The starting design is a nanobody modelled against the FAD-binding domain of the electron transfer subunit of Bacillus anthracis dihydroorotate dehydrogenase B.

Target: MQKQNMIVVNQKEIAKNIYELVLQGTLVQQMNEPGQFVHIKVAEGIAPLLRRPISICNVDQEKNEFTMLYRAEGQGTKTLATRKQGEMVDVLGPLGHGFPV

Starting binder: QVQLVETGGGLVQPGGSLRLSCTASGFTFSSYRMNWVRQAPGKGLEWLSGISSSGSSTYYADSVKGRFTISRDNAKNTLYLQMNSLQPDDTAVYFCAREDDIDGDYFFNYWGQGTQVTVSS

Here is the predicted structure of the unmutated complex.
């Protein structure tokens, strides 16, 4: 388990209030089992309620990138949607274990 | 274990129709918003349509409005996408996705394996 500030590679509104967010960081090298997830910090502060569990959906280990989709409807995701390319997102994980190989 | 399985894809001629199904198991299907998302070869994800947990509200991307109809049968744990007037640009892998509510923030956290739709003369 590791905390890393991951770089926004791209964030695009692909439909009204629906965002595709691509994050880059070496944490992606640990994303290799189905069922793993991360906690993404969606607002400032240190309280655990400021983090959201996100399933790891699309991973490119050669680029150290992973992709997620969300709807910017809540306060946390509305804040997340303001992040621009080159900004940082605080990511904790990977968490959970896939089934043993 | 949450599972989503899409079926109903295939090869169709331009102007044709297909109906996709997504069968859900391992969770209370009627408690979740559901969505259809597609990915054409070499392209990013494209959100197509969403439906409220009860089925009372439906939403569509402009690119499919009027041609595609989303519906759900909560008694059968099944999500549907009726696709009419299909064009070659509709060629893609089609995914159903469960939208998770995490303290008022909504994330597309569970996806099916996808079903291929190919529109070709």
């Amino acid at each position: 388990m590791q905390k890393q500030n991951m770089i926004v590679v791209n964030q695009k509104e692909i439909a009204k209030n629906i965002y595709e967010l691509v994050l880059q960081g070496t944490l992606v090298q640990q994303m290799n089992e189905p069922g793993q997830f991360v906690h993404i910090k969606v607002a400032e502060g240190i309280a655990p309620l400021l983090r959201r569990p996100i399933s790891i959906c699309n991973v490119d280990q050669e680029k150290n990138e992973f992709t997620m989709l969300y709807r910017a409807e809540g306060q946390g995701t509305k804040t997340l949607a303001t992040r621009k390319q080159g900004e940082m997102v605080d990511v904790l994980g990977p968490l959970g274990h896939g089934f043993p190989v | 274990q949450v599972q989503l399985v899409e079926t109903g894809g295939g090869l169709v001629q331009p102007g044709g129709s297909l109906r996709l199904s997504c069968t859900a198991s391992g969770f209370t299907f009627s408690s979740y918003r559901m969505n259809w998302v597609r990915q054409a070869p070499g392209k990013g994800l494209e959100w197509l349509s969403g439906i409220s947990s009860s089925g009372s509200s439906t939403y569509y991307a402009d690119s499919v409005k009027g041609r595609f109809t989303i519906s759900r049968d909560n008694a059968k744990n099944t999500l549907y996408l009726q696709m009419n007037s299909l064009q070659p640009d509709d060629t893609a892998v089609y995914f159903c996705a469960r939208e998770d509510d995490i303290d008022g923030d909504y994330f597309f956290n569970y996806w099916g394996q996808g079903t291929q739709v190919t529109v070709s003369s």

Numbering is sequential along each chain, and residues are the binder's unless marked as the target's. The CDR3 loop lies along target strands bearing R52 to S55 and L69 to R71, while framework residues V37, L45 and W111 cover target L69. All structures and binding changes here are computed, not measured.

Problem: Imagine the starting binder with Y to F at position 106 and F to V at position 107. How would its affinity compare?

Solution: Predicted affinity is lower. F106 keeps tyrosine's contacts, but where F107 touches target R52, I54, M68, Y70 and T77, valine reaches only I54. Lost packing is the likelier cause, though neither substitution is isolated.

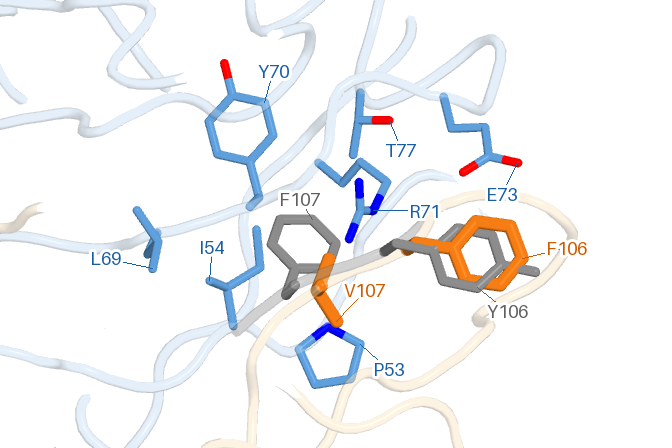
Y to F at position 106 and F to V at position 107 near target I54 and R71, with old side chains gray, new ones orange and target residues blue. Only one of the repeated predictions is pictured each time, with dashes for its possible hydrogen bonds; the text counts only contacts that most of the models share.

Problem: True or false: F to Y at position 108 with N to G at position 109 weakens binding relative to the running best.

Solution: True, as predicted. Y108 trades a backbone hydrogen bond with target L69 for a bond to target R71. Glycine loses asparagine's packing and its bonds to the backbone of target P53 and S55. Either change could be responsible.

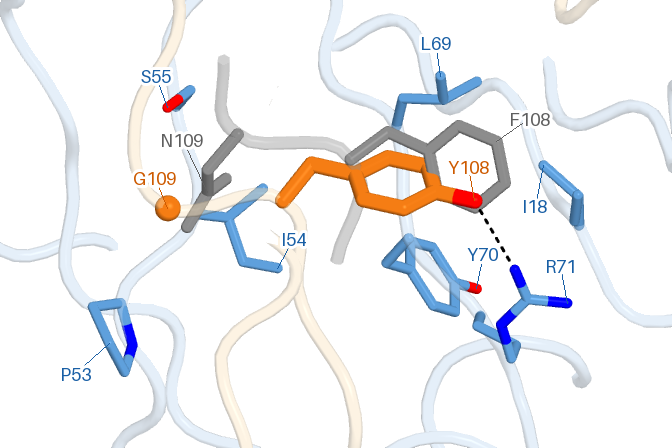
F to Y at position 108 and N to G at position 109, near target S55 and L69.

Problem: Does N to L at position 109 tighten the binder's hold?

Solution: Seemingly not; its predicted grip loosens greatly, and no reliable pose emerges. Leucine's side chain cannot reproduce asparagine's hydrogen bonds to the target backbone, which may be why.

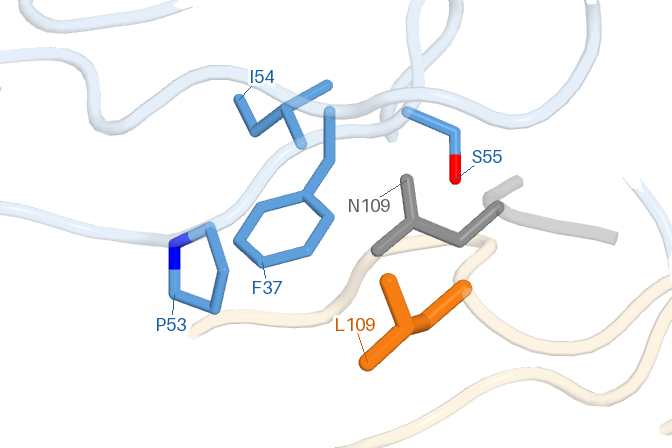
N to L at position 109, near target P53 and S55.

Problem: Suppose the only substitution is E to I at position 99. What happens to affinity?

Solution: It is predicted to fall sharply. E99 forms a salt bridge with target R71 that uncharged isoleucine cannot make, plausibly explaining why the variant has no dependable placement.

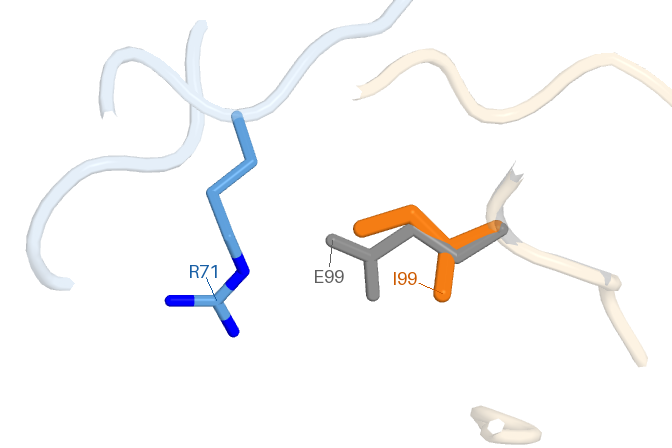
E to I at position 99, near target R71.

Problem: True or false: I to L at position 102 with D to W at position 103 binds less tightly.

Solution: False; predicted binding is tighter, and this becomes the running best. L102 preserves isoleucine's contacts with target R52 and P53. Whereas D103 only grazes target R52, W103 rests against it, and F107 now reaches target L80. Aromatic rings suit arginine's flat, charged group, but the gain belongs to the pair.

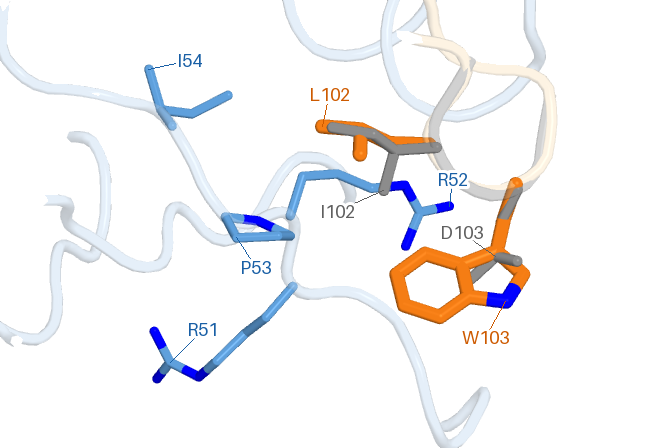
I to L at position 102 and D to W at position 103, near target R52 and P53.

Problem: Does W to D at position 103 with Y to K at position 106 hold the target more tightly?

Solution: Seemingly not; the modelled grip is far looser. K106 gains a salt bridge with target E73, but position 103 gives up its packing against target R52. The bridge apparently cannot offset losing both rings.

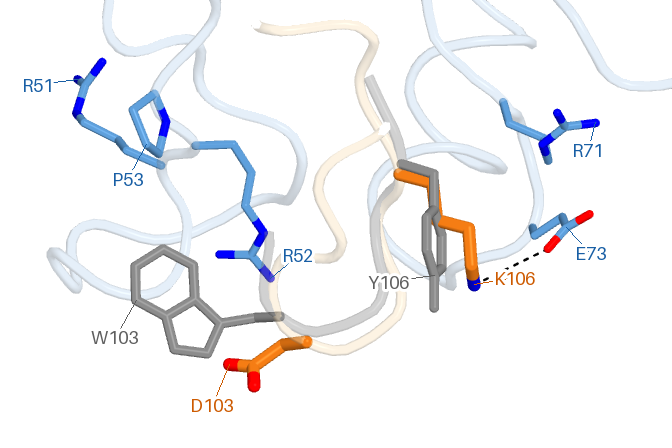
W to D at position 103 and Y to K at position 106, near target R52 and E73.

Problem: Imagine the running best with N to S at position 35 and F to Y at position 108. How would affinity compare?

Solution: Predicted affinity is much lower. S35 loses asparagine's hydrogen bond to target R71, Y108 gains one, and L45 leaves target L69. The added hydroxyl may suit this largely hydrophobic patch poorly, but the trial cannot separate the substitutions.

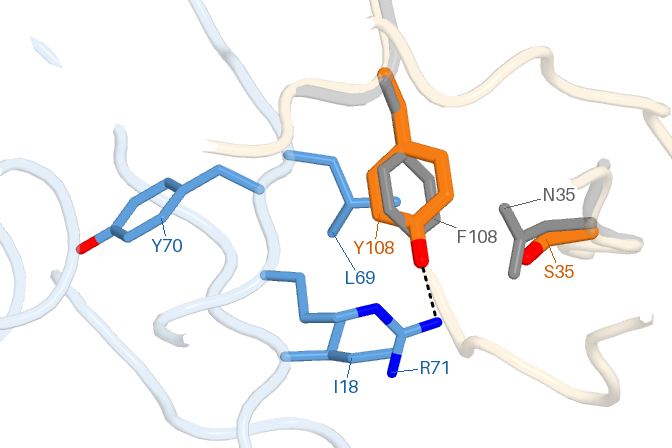
N to S at position 35 and F to Y at position 108, near target L69 and R71.

Problem: True or false: N to L at position 109 weakens binding now that L102 and W103 are present.

Solution: True, by a large predicted margin. Leucine fits against target P53, I54 and S55, but asparagine's side-chain hydrogen bonds are gone. Packing seems a poor replacement for satisfying the strand's polar backbone.

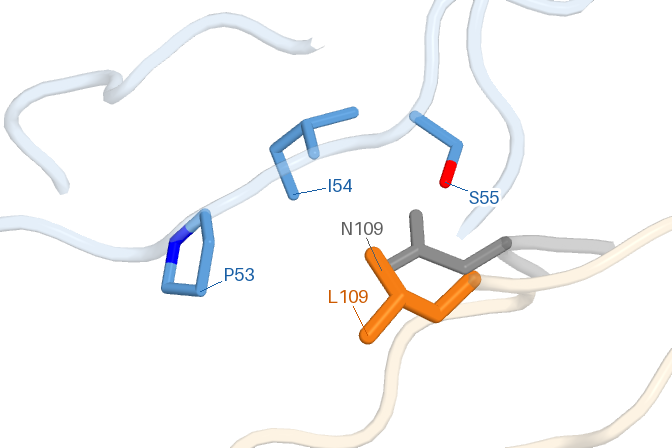
N to L at position 109, near target P53, I54 and S55.

Problem: Does F to L at position 107 strengthen the hold?

Solution: Seemingly not; predicted binding is far weaker, with no trustworthy pose. F107 nestles among target R52, I54, Y70, T77 and L80, a pocket that smaller leucine probably underfills.

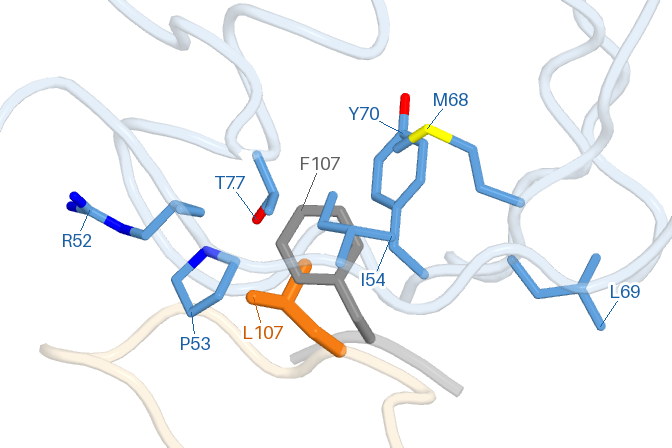
F to L at position 107, near target I54, Y70 and T77.

Problem: Picture a variant with D to H at position 105. Where does its affinity stand?

Solution: Far below the running best, by prediction, and its placement is uncertain. D105 forms a salt bridge with target R52 and hydrogen bonds to the backbone of target G76 and T77. A carboxylate suits both an arginine and the start of a helix; histidine probably serves neither well.

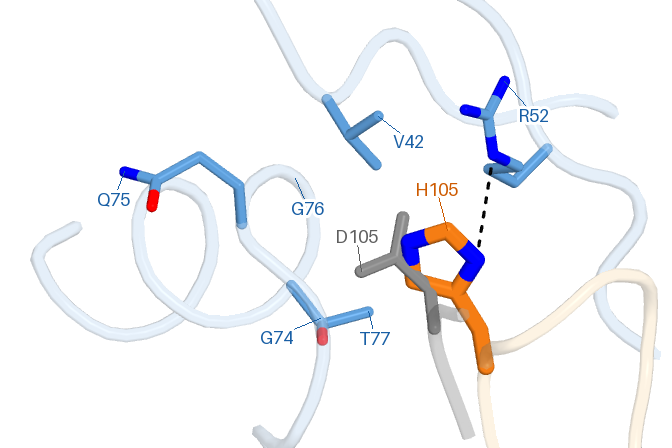
D to H at position 105, near target R52, G76 and T77.

Problem: True or false: Y to M at position 106 loosens binding.

Solution: True, in the prediction. Y106 pairs backbones with target R71 and touches target E73. M106, in a different binder pose, pairs with target S55 and lies against target L69, Y70 and R71. The rearrangement obscures any single cause.

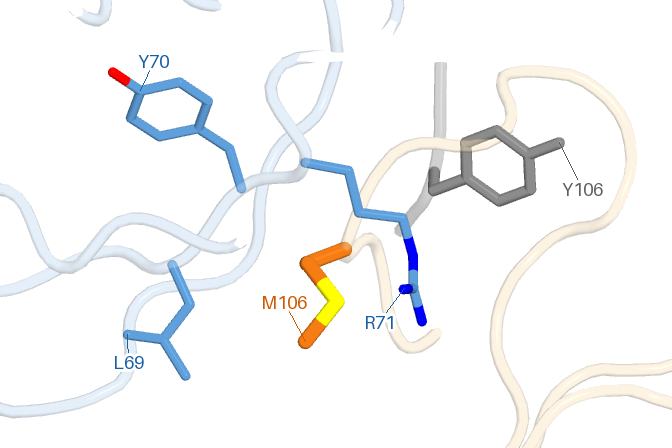
Y to M at position 106 near target L69 and R71, with the old binder overlaid on the new pose.

Problem: Does Y to K at position 106 with F to S at position 108 improve the grip?

Solution: Seemingly not; it is predicted to loosen drastically, leaving no convincing pose. Serine probably cannot replace F108's packing against target I18, L69 and Y70, although losing Y106's ring beside target E73 may also matter.

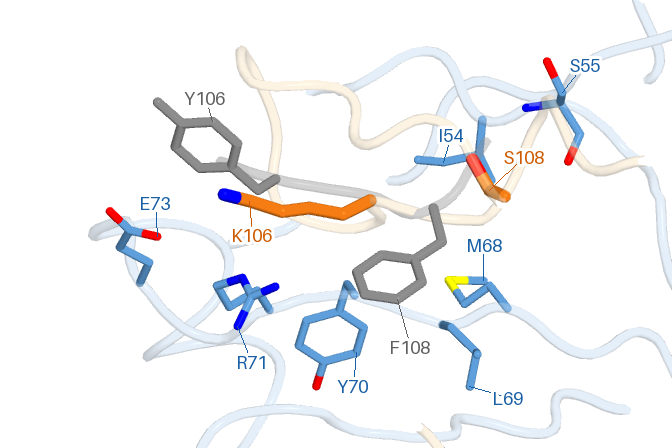
Y to K at position 106 and F to S at position 108, overlaid on the earlier pose near target L69 and E73.

Problem: Consider E to D at position 99 with N to S at position 109. How would affinity change?

Solution: Computed affinity drops steeply, and the pose is unresolved. Both side chains shorten, so they may fall short of their respective partners, target R71 and the backbone of target P53 and S55.

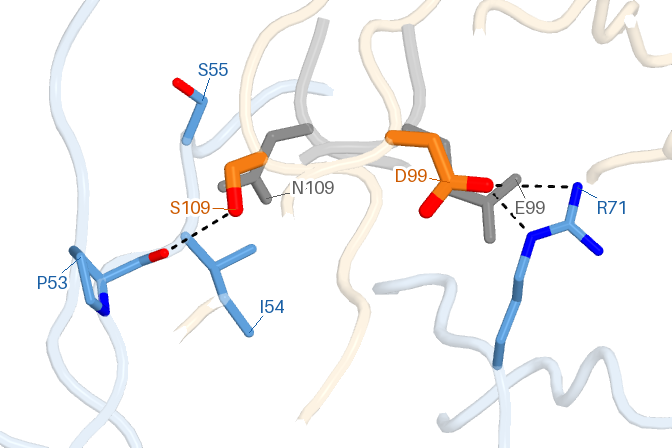
E to D at position 99 and N to S at position 109, near target S55 and R71.

Problem: True or false: N to Q at position 35 makes binding less tight.

Solution: False; predicted binding tightens, and Q35 joins the running best. N35's hydrogen bond to target R71 dwindles to a faint contact, R33 loses its salt bridge with target E73, and G104 its backbone bond with target G74. Meanwhile, Y110 meets target S55, and E99 no longer sits near the like-charged target E73. These mixed changes do not clearly explain the gain.

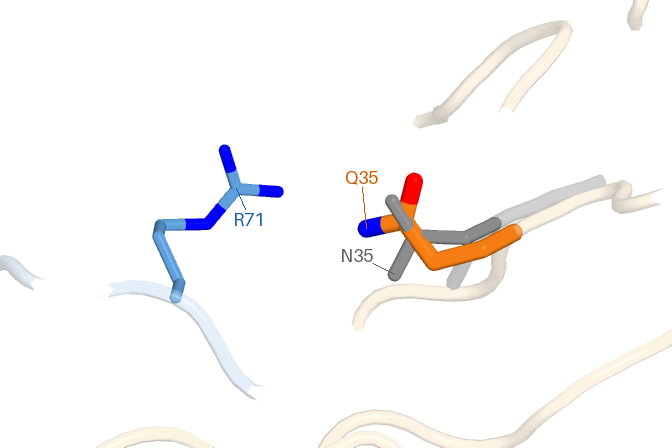
N to Q at position 35, near target R71.

Problem: Does E to D at position 99, alone, give a firmer hold?

Solution: Seemingly not; the predicted hold is far weaker, without a reliable pose. Aspartate keeps the charge but is one carbon shorter, suggesting that the salt bridge to target R71 needs glutamate's reach.

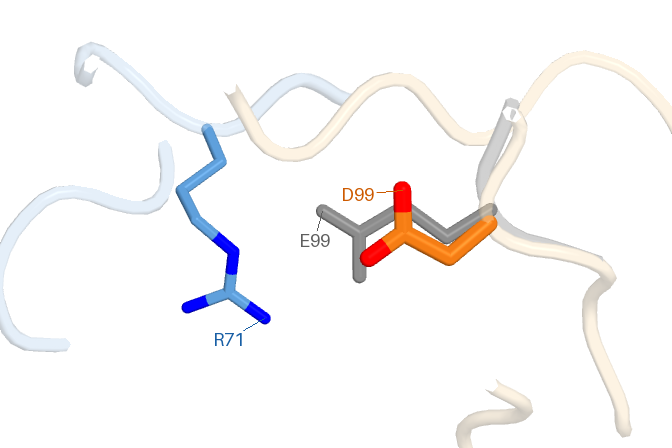
E to D at position 99, overlaid on the earlier pose near target R71.

Problem: Imagine L to I at position 102 with F to L at position 107. How would affinity compare with the running best?

Solution: Expected affinity is much lower, and the binder cannot be placed with confidence. Isoleucine and leucine make matching contacts at position 102 in earlier designs, whereas L107 is costly alone, so removing the ring from its pocket is the likelier cause.

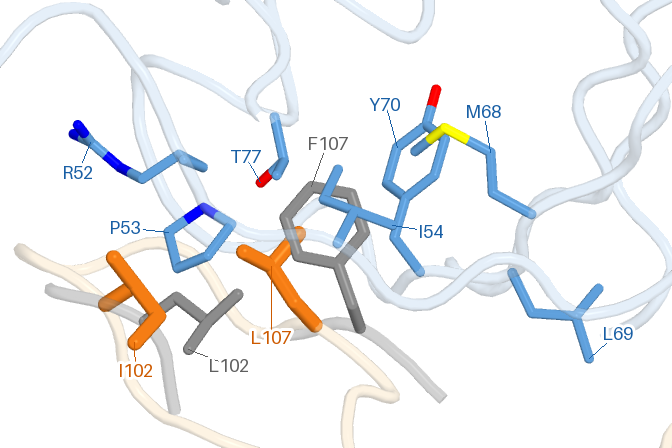
L to I at position 102 and F to L at position 107, near target R52 and Y70.

The best design overall carries I to L at position 102, D to W at position 103 and N to Q at position 35. It is predicted to bind far better than the start, with moderate confidence in the modelled interface.

Final binder: QVQLVETGGGLVQPGGSLRLSCTASGFTFSSYRMQWVRQAPGKGLEWLSGISSSGSSTYYADSVKGRFTISRDNAKNTLYLQMNSLQPDDTAVYFCAREDDLWGDYFFNYWGQGTQVTVSS

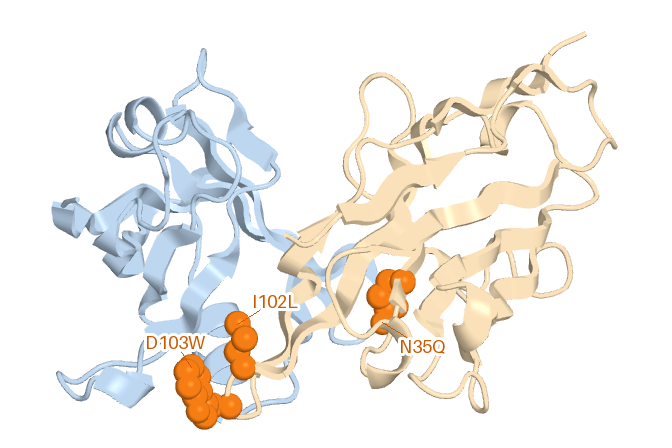
The final complex, with the target pale blue, the binder pale orange and the substituted side chains as orange spheres.

The predictions favor a CDR3 that meets the target's arginines with well-placed acids: E99 for target R71, and D105 for target R52 and the nearby helix. They favor phenylalanine in the pocket at position 107 and asparagine at position 109 to bond with the target backbone. Tyrosine is preferred at position 106 and, on evidence from paired substitutions only, phenylalanine at position 108. L102 and W103 help together around target R52, and Q35 helps for unclear reasons. Avoid shortening E99, removing either acid's charge, shrinking F107, or exchanging N109's hydrogen bonds for hydrophobic bulk.